The target was a DNA-binding transcriptional regulator of the MarR family from Alphaproteobacteria.

Target sequence: MADISRPSTSPGASPLFLREDEIRRGVELLYFGYTRLTNAIDQVLARQGLGRAHHRALYFIARQPDLTVGELLRLLAITKQSLGRVLKELHERDMVITRPGQVDRRQKLLRLTEKGAALEADLFAQLQEKLSAAYVSAGQESVTGFWHVLEGLVPESDRQMVFDLRKDRD

Starting minibinder sequence: SSEFIDALRRLIEETQDDFDELLEDAEEALESGDPDEISEAFSGTRYMLKLFYDPDNELVQELRALMQ

The two are predicted to dock like this:
Amino acid sequence: MADISRPSTSPGASPLFLREDEIRRGVELLYFGYTRLTNAIDQVLARQGLGRAHHRALYFIARQPDLTVGELLRLLAITKQSLGRVLKELHERDMVITRPGQVDRRQKLLRLTEKGAALEADLFAQLQEKLSAAYVSAGQESVTGFWHVLEGLVPESDRQMVFDLRKDRD
Amino acid sequence: SSEFIDALRRLIEETQDDFDELLEDAEEALESGDPDEISEAFSGTRYMLKLFYDPDNELVQELRALMQ
């Protein structure tokens, strides 16, 4: 068989993992992996009349109690109008509290109520089950490689923000 | 009602915020004359003001008075 895999002898030849088919595979796996992971929590959210936008807000507020509204806008990369609607709906369901900052009272600090925290914990348990199974199956080296690839997709301007989420977990 | 929409538009423009949908919903509610729709638009506006604006801002104070 004259197997002409991407020949390395071509001027400017890319490594095998940079060939078009491998890049398309990556795009497709990101799409399927993410959509199937997040589908796991849709039913839980729907019982509360909530959606994935509410989950994202619950998640980050749980991760950083007293997160400012401005910091949450940066994390979510959404409009003030969209966040306002999400937070109003969470507030109406007794899931989030807003308080003025102690030093700068113009800042608005966010915390989950007990009810909001319980929902977020349940949602995370669903995600944890799915990701843990995938990690165990793939093994540590693959998980570390996965993190490296994803970190490479994060713009430099956002890297401090992502790093700060991990800081209290070390 | 005209005063409320003008003040809301000026606040949005002054801060260069994207609240076009909120503004449109408020306009529709006031034009309808339906008390329930107006109450909902005012509830949304009050929450938006609480989250994103300095309570000492003059336009914010004007908006709160107009929603009384």

All structures and binding outcomes below were predicted by computation, and none came from an assay.

## Step 1: Phe52Glu

The first edit, Phe52Glu, changed a residue in binder helix 3 that packed against target Val69, Lys80 and Gly84. Predicted binding was greatly reduced, and the starting sequence remained the parent sequence. No reliable complex was obtained, probably because a charged carboxylate was poorly suited to the largely nonpolar site that the ring had occupied.

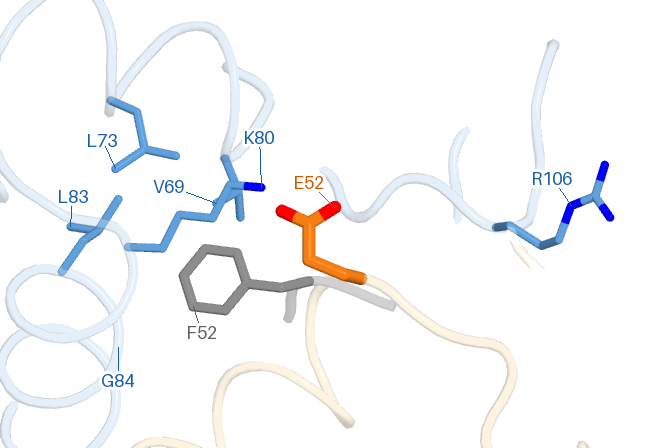
Phe52Glu near target Val69, Leu73, Lys80 and Leu83, with the old side chain in gray, the new one in orange and target residues in blue. These views use one predicted model apiece and draw its polar contacts as dashes; some don't hold up in repeat predictions, and the text doesn't count them.

## Step 2: Phe19Asp

Phe19Asp altered a binder loop residue that rested on target Lys80 and Gln81. The variant ranked lower and was dropped. Asp19 only grazed these residues, and binder Glu21 lost a hydrogen bond to Gln81. New contacts from binder Asp25 and Met48 apparently did not offset the loss of nonpolar packing.

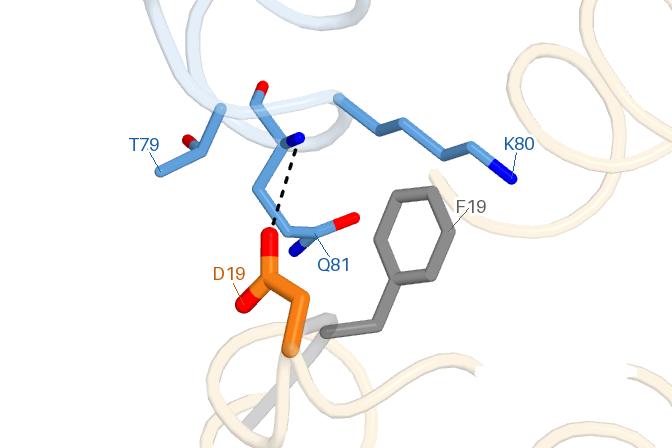
Phe19Asp beside target Thr79, Lys80 and Gln81.

## Step 3: Asp20Ser and Phe52Asn

Asp20Ser changed a residue in binder helix 2 that had little contact with target Gln81, while Phe52Asn removed the ring from target Val69, Lys80 and Gly84. The pair was expected to reduce affinity sharply and was not kept. The binder could not be placed with confidence. A polar residue at position 52 was a plausible cause, as in step 1, but the two effects were not separated.

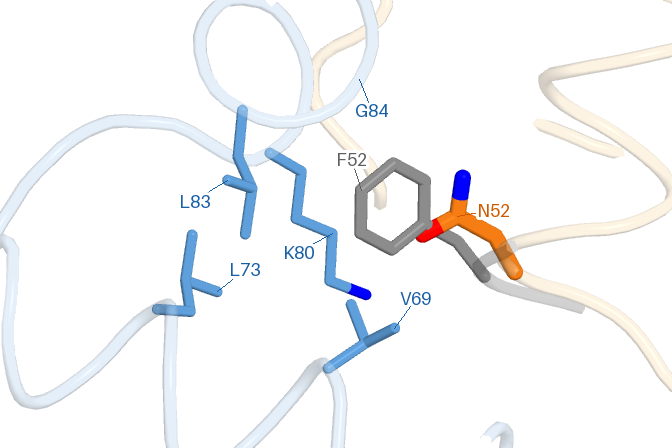
Phe52Asn at the site formed by target Val69, Leu73, Lys80, Leu83 and Gly84.

## Step 4: Phe19Tyr, Leu22Glu and Glu40Asp

This step combined Phe19Tyr, Leu22Glu and Glu40Asp. Binder Phe19 had packed on target Lys80 and Gln81, the Leu22 backbone had hydrogen-bonded to Gln81, and Glu40 had formed a salt bridge with target Lys88. The variant ranked far below the parent sequence and was discarded. With no dependable structure of the complex, the loss could not be assigned to one edit.

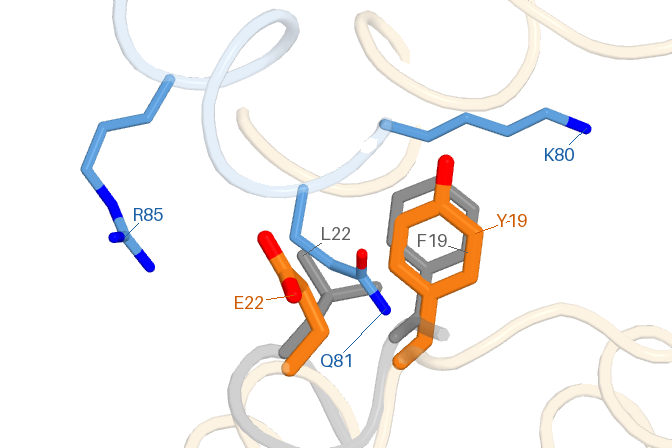
Phe19Tyr and Leu22Glu near target Lys80, Gln81 and Arg85.

## Step 5: Gly44Leu

Gly44Leu added a side chain in binder helix 3, where glycine had made only marginal contact with target Lys88. Predicted binding was improved, and the variant became the parent sequence. Leu44 packed against target Arg85 and Lys88, whose long carbon chains offer nonpolar surface despite their charged tips. Binder Asp25 also gained a salt bridge to Arg85, and Met48 reached target Gln81 and Gly84. Leucine probably filled a gap and may have stabilized the helix.

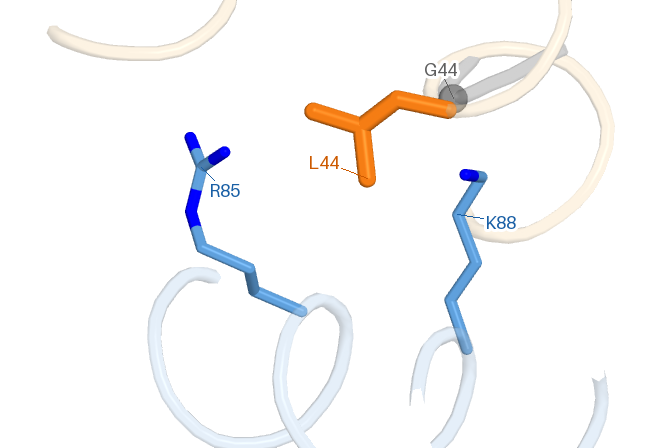
Gly44Leu next to target Arg85 and Lys88.

## Step 6: Glu21Lys, Tyr47Arg and Leu51Met

Glu21Lys, Tyr47Arg and Leu51Met were made together. Binder Glu21 had hydrogen-bonded to target Gln81, and Leu51 had packed on target Leu87. Tyr47 had lain against target Leu87, Lys88 and His91 and hydrogen-bonded to the Leu87 backbone. Predicted binding was severely reduced, and the edits were set aside. No trustworthy complex emerged, possibly because two positive charges had been added opposite a lysine- and arginine-rich surface.

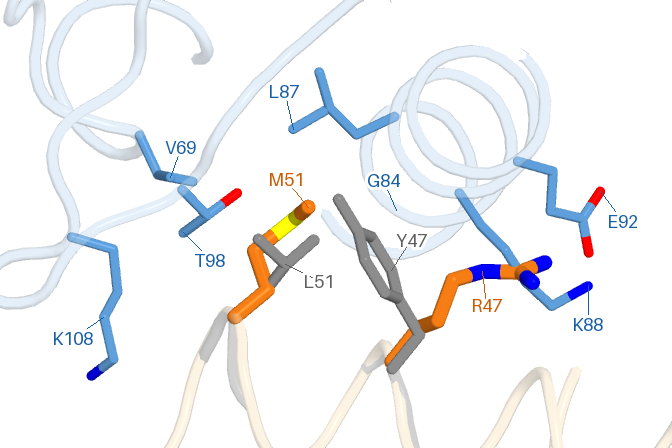
Tyr47Arg and Leu51Met, laid onto the earlier design's pose, near target Val69, Leu87, Lys88 and Glu92.

## Step 7: Tyr47Ala

Tyr47Ala removed the binder ring that spanned target Leu87, Lys88 and His91. This edit was expected to reduce affinity and was not retained. Ala47 touched only Lys88, the hydrogen bond to Leu87 was gone, and binder Asp25 lost its salt bridge. A methyl group was probably too small to cover this patch.

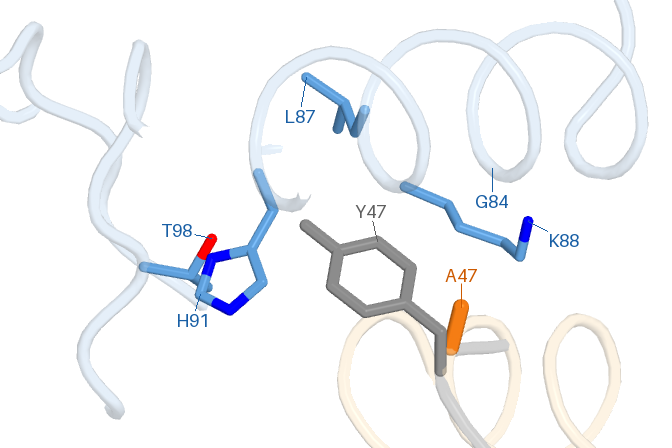
Tyr47Ala facing target Leu87, Lys88 and His91.

## Step 8: Tyr47Val

Tyr47Val placed a branched nonpolar side chain at the same binder position, opposite target Leu87, Lys88 and His91. It ranked lower than the parent sequence, which was kept. Like alanine, valine reached only Lys88, suggesting that hydrophobicity could not replace the length and hydroxyl group of tyrosine.

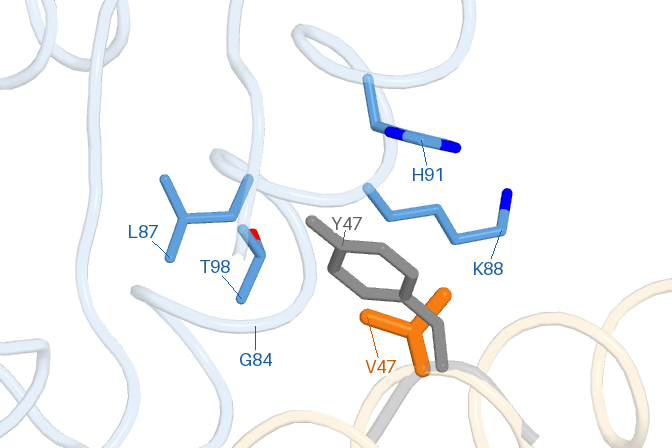
Tyr47Val opposite target Leu87, Lys88 and His91.

## Step 9: Glu21Trp, Leu22Ile and Tyr47Phe

Glu21Trp and Leu22Ile changed two binder residues that hydrogen-bonded to target Gln81, and Tyr47Phe removed the hydroxyl from the ring beside target Leu87. The combination ranked much lower and was abandoned. Its binding mode was uncertain. Lost hydrogen bonds or crowding by tryptophan could have contributed, so the value of the hydroxyl alone remained unknown.

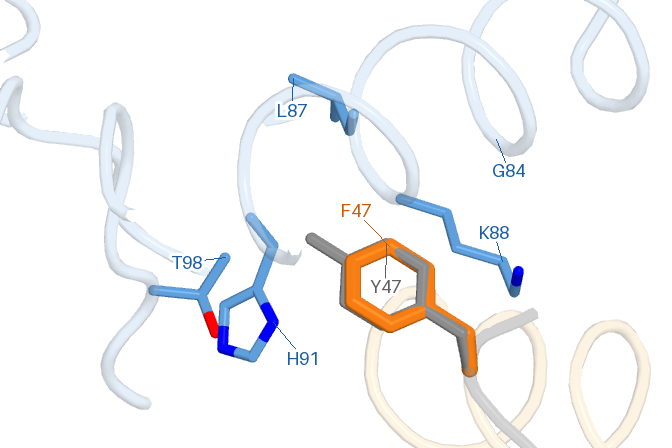
Tyr47Phe alongside target Leu87, Lys88 and His91.

## Step 10: Phe19Tyr and Tyr47Thr

Phe19Tyr, at the binder's contact with target Lys80 and Gln81, was paired with Tyr47Thr, at its contact with target Leu87, Lys88 and His91. Predicted binding was strongly reduced, and neither edit was carried forward. Tyr19 retained only Lys80 and Thr47 only Lys88. The latter matched the other short residues at position 47, although both edits may have contributed.

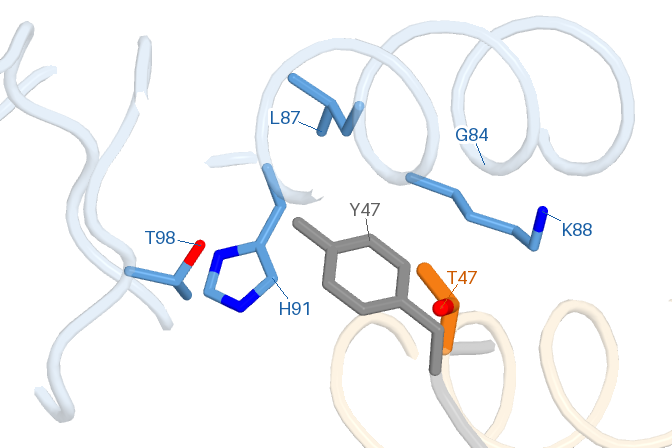
Tyr47Thr near target Leu87, Lys88 and His91.

## Step 11: Phe19Leu and Lys50Tyr

Phe19Leu replaced the binder ring on target Lys80 and Gln81, and Lys50Tyr replaced a helix 3 residue that scarcely reached target Lys108. Together they were expected to enhance affinity, and both entered the parent sequence. Leu19 kept the Gln81 contact, while Tyr50 packed on Lys108, in a target strand, and hydrogen-bonded to it through its own backbone. Binder Met48 and Phe52 gained contacts with target Lys80 and Leu83, respectively. Exchanging a like charge for a ring near Lys108 may have helped, but neither edit was tested alone.

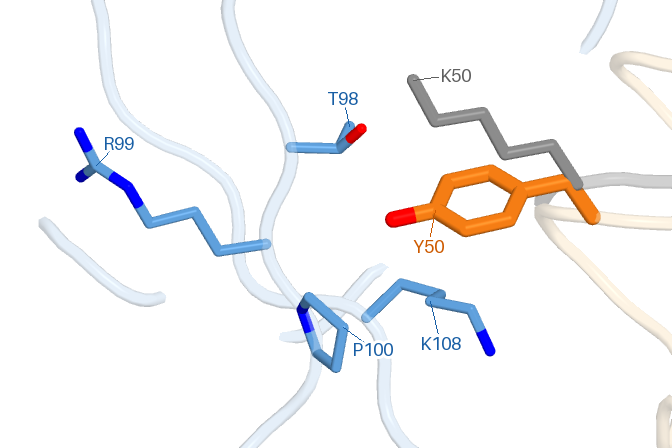
Lys50Tyr beside target Thr98, Arg99, Pro100 and Lys108.

## Step 12: Leu19Gln, Phe52Glu and Asp54Met

This step introduced Leu19Gln, Phe52Glu and Asp54Met. Binder Leu19 had touched target Gln81, Phe52 had packed on target Val69, Lys80, Leu83 and Gly84, and Asp54 had rested on target Arg106. The variant ranked far lower and was rejected. No credible complex was found, as with Phe52Glu alone, so that edit may have been enough to explain the result.

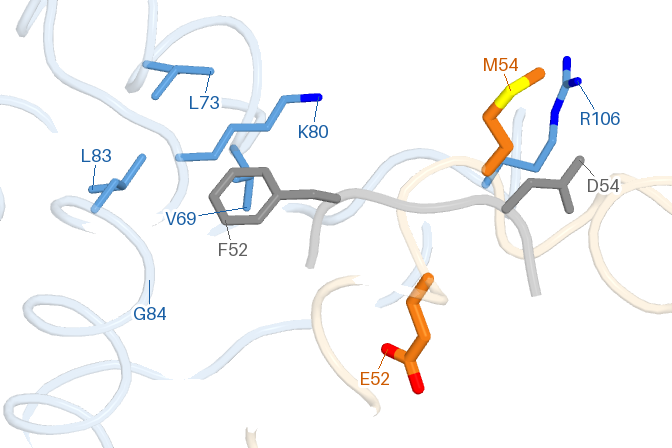
Phe52Glu and Asp54Met, laid onto the earlier design's pose, near target Val69, Lys80, Leu83 and Arg106.

## Step 13: Asp25Glu

Asp25Glu lengthened the acidic residue in binder helix 2 that paired with target Arg85. Predicted binding was essentially unchanged, and the parent sequence stood. Glu25 formed the same salt bridge, suggesting that the flexible arginine accommodated either length.

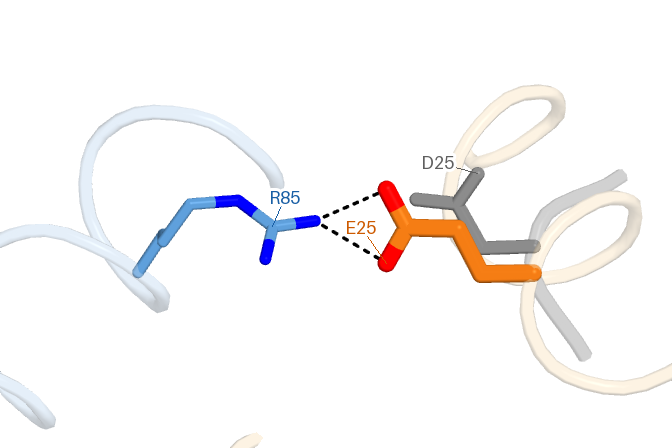
Asp25Glu with target Arg85.

## Step 14: Leu51Lys

Leu51Lys put a positive charge in binder helix 3, where leucine had packed on target Leu87. It was expected to reduce affinity greatly and was not adopted. The position of the binder became uncertain, probably because the charge was unfavorable against a nonpolar patch with target Lys108 nearby.

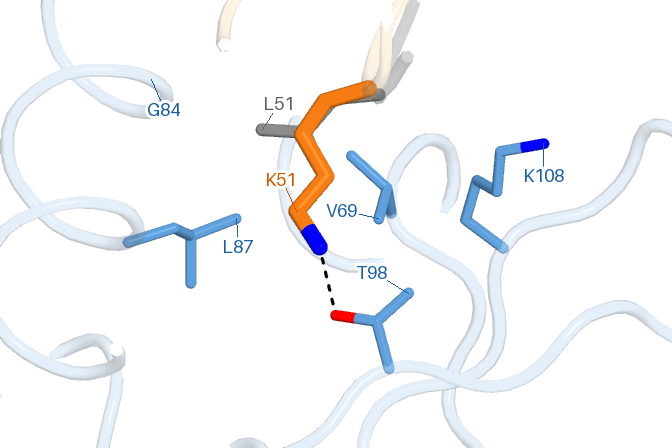
Leu51Lys near target Val69, Leu87, Thr98 and Lys108.

## Step 15: Phe52Ile

Phe52Ile substituted an aliphatic side chain for the binder ring on target Val69, Lys80, Leu83 and Gly84. Predicted binding was reduced, so phenylalanine stayed. Ile52 only brushed target Lys80 and Arg106. Binder Glu21 lost its hydrogen bonds to target Gln81, although Asp25 and Ser43 formed new ones to Gln81 and Lys88, respectively. The site appeared to need the reach of the ring as well as its nonpolar character.

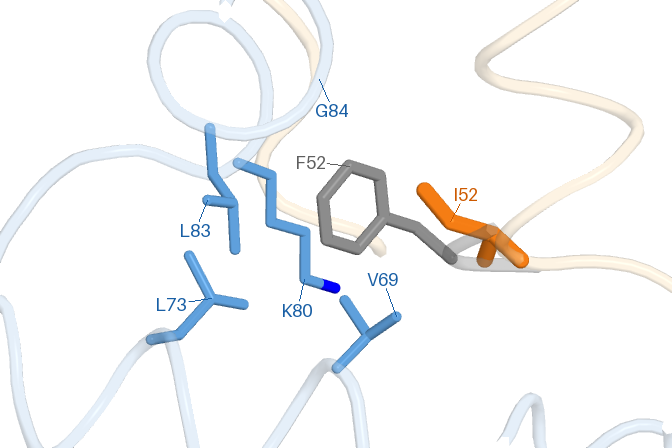
Phe52Ile among target Val69, Leu73, Lys80, Leu83 and Gly84.

## Step 16: Leu51Tyr

Leu51Tyr enlarged the binder residue that packed on target Leu87. The variant ranked higher and became the parent sequence. Tyr51 retained Leu87 and also reached target Val69 and Thr98. Binder Tyr47 gave up its packing on Leu87 but gained a hydrogen bond to target His91. The larger, uncharged ring probably covered this patch more fully than leucine had.

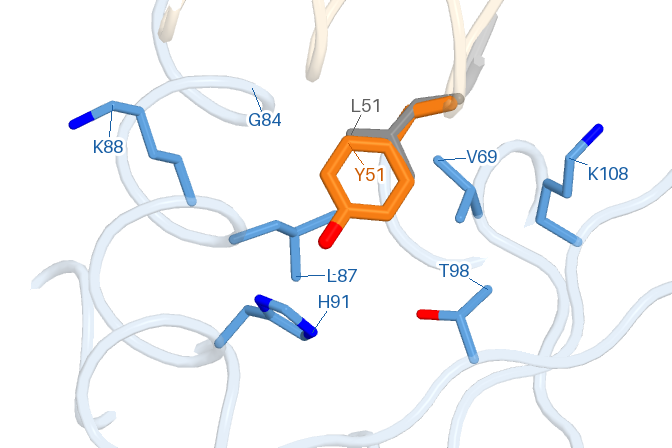
Leu51Tyr with target Val69, Leu87, His91 and Thr98.

## Step 17: Leu19Tyr, Glu40Asp and Leu44Gln

Leu19Tyr, Glu40Asp and Leu44Gln altered the binder's packing on target Gln81, its salt bridge to target Lys88, and its packing on target Arg85 and Lys88, respectively. Predicted binding was reduced by a wide margin, and the edits were dropped. Tyr19 touched target Lys80 and Gln81, but Asp40 made no persistent contact and Gln44 kept only Lys88. The shorter acid and the more polar residue at position 44 may both have loosened this region, though their effects were not isolated.

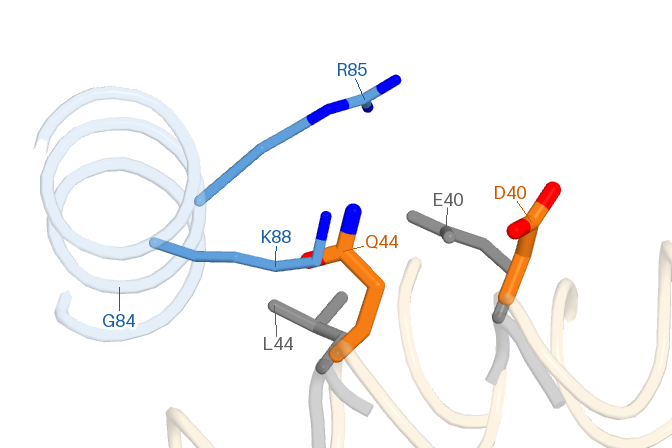
Leu44Gln and Glu40Asp near target Gly84, Arg85 and Lys88.

## Step 18: Gln16Gly, Asp25Glu and Met48Ile

Gln16Gly changed a binder loop residue with no stable target contact. It was combined with Asp25Glu, at the salt bridge to target Arg85, and Met48Ile, at a residue packed on target Lys80 and Gln81. The variant ranked higher, and all three edits passed into the parent sequence. Gly16 remained out of contact, Glu25 kept the salt bridge, and Ile48 touched only Gln81. Binder Asp18 gained packing on target Thr79, while Asp54 lost packing on target Arg106. These contacts did not clearly explain the gain; glycine may have let the loop settle differently.

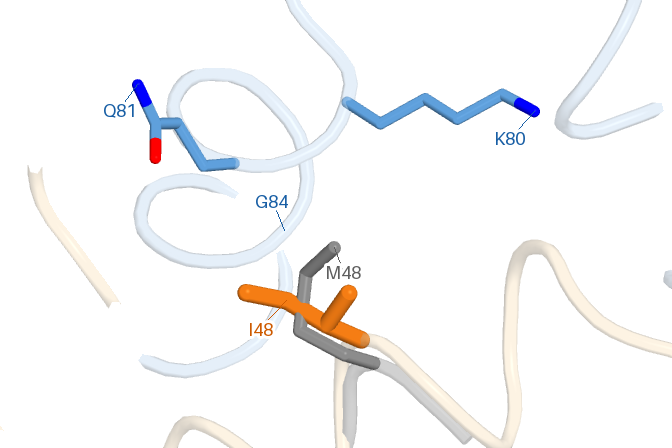
Met48Ile beside target Lys80, Gln81 and Gly84.

## Step 19: Asp54Glu

Asp54Glu extended a binder loop residue that formed a salt bridge with target Arg106. The variant ranked about level with the parent sequence and was not kept. Glu54 packed on Arg106 instead of forming the bridge, suggesting that the exact form of this contact mattered little.

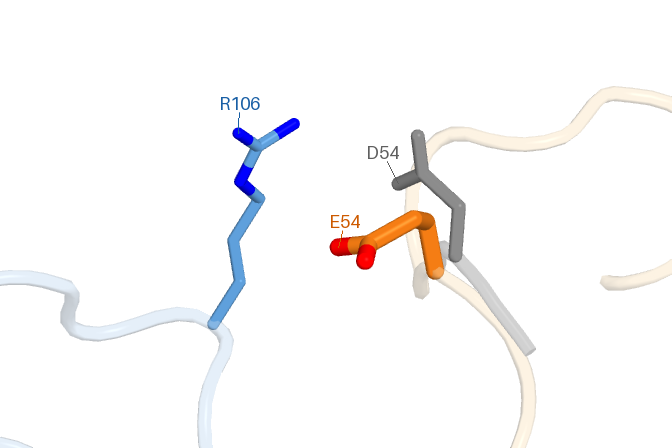
Asp54Glu next to target Arg106.

## Final design and target preferences

The best design was the one from step 18, which carried Gln16Gly, Phe19Leu, Asp25Glu, Gly44Leu, Met48Ile, Lys50Tyr and Leu51Tyr. It ranked far above the starting sequence, and its interface was predicted with confidence.

Final sequence: SSEFIDALRRLIEETGDDLDELLEEAEEALESGDPDEISEAFSLTRYILYYFYDPDNELVQELRALMQ

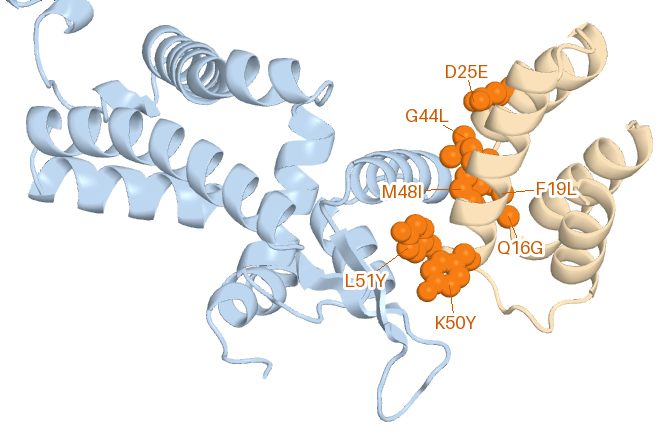
The final complex, with the target in pale blue, the binder in pale orange and side chains that differ from the start as orange spheres.

The predictions favored large, uncharged side chains along binder helix 3. Phenylalanine was preferred at position 52, against target Val69, Leu73, Lys80 and Leu83. Tyrosine was preferred at 51, over target Val69 and Leu87, and at 47, against target Lys88 and His91. Leucine at 44 suited the carbon chains of target Arg85 and Lys88. Tyrosine at 50, on target Thr98 and Lys108, was supported only as part of a combined change.

Around this core, binder Asp17, Glu25, Glu40 and Asp54 paired with target Lys80, Arg85, Lys88 and Arg106, respectively, and either acid served at positions 25 and 54. Target Gln81 was held by backbone hydrogen bonds from binder residues 18 and 20 to 22, with nonpolar packing from Leu19 and Ile48.

The predictions disfavored aspartate at 19, short side chains at 47, lysine at 51, and either glutamate or the smaller isoleucine at 52. Despite the target's many positive charges, they favored keeping acidic groups at the edge of the interface and its center nonpolar and well filled.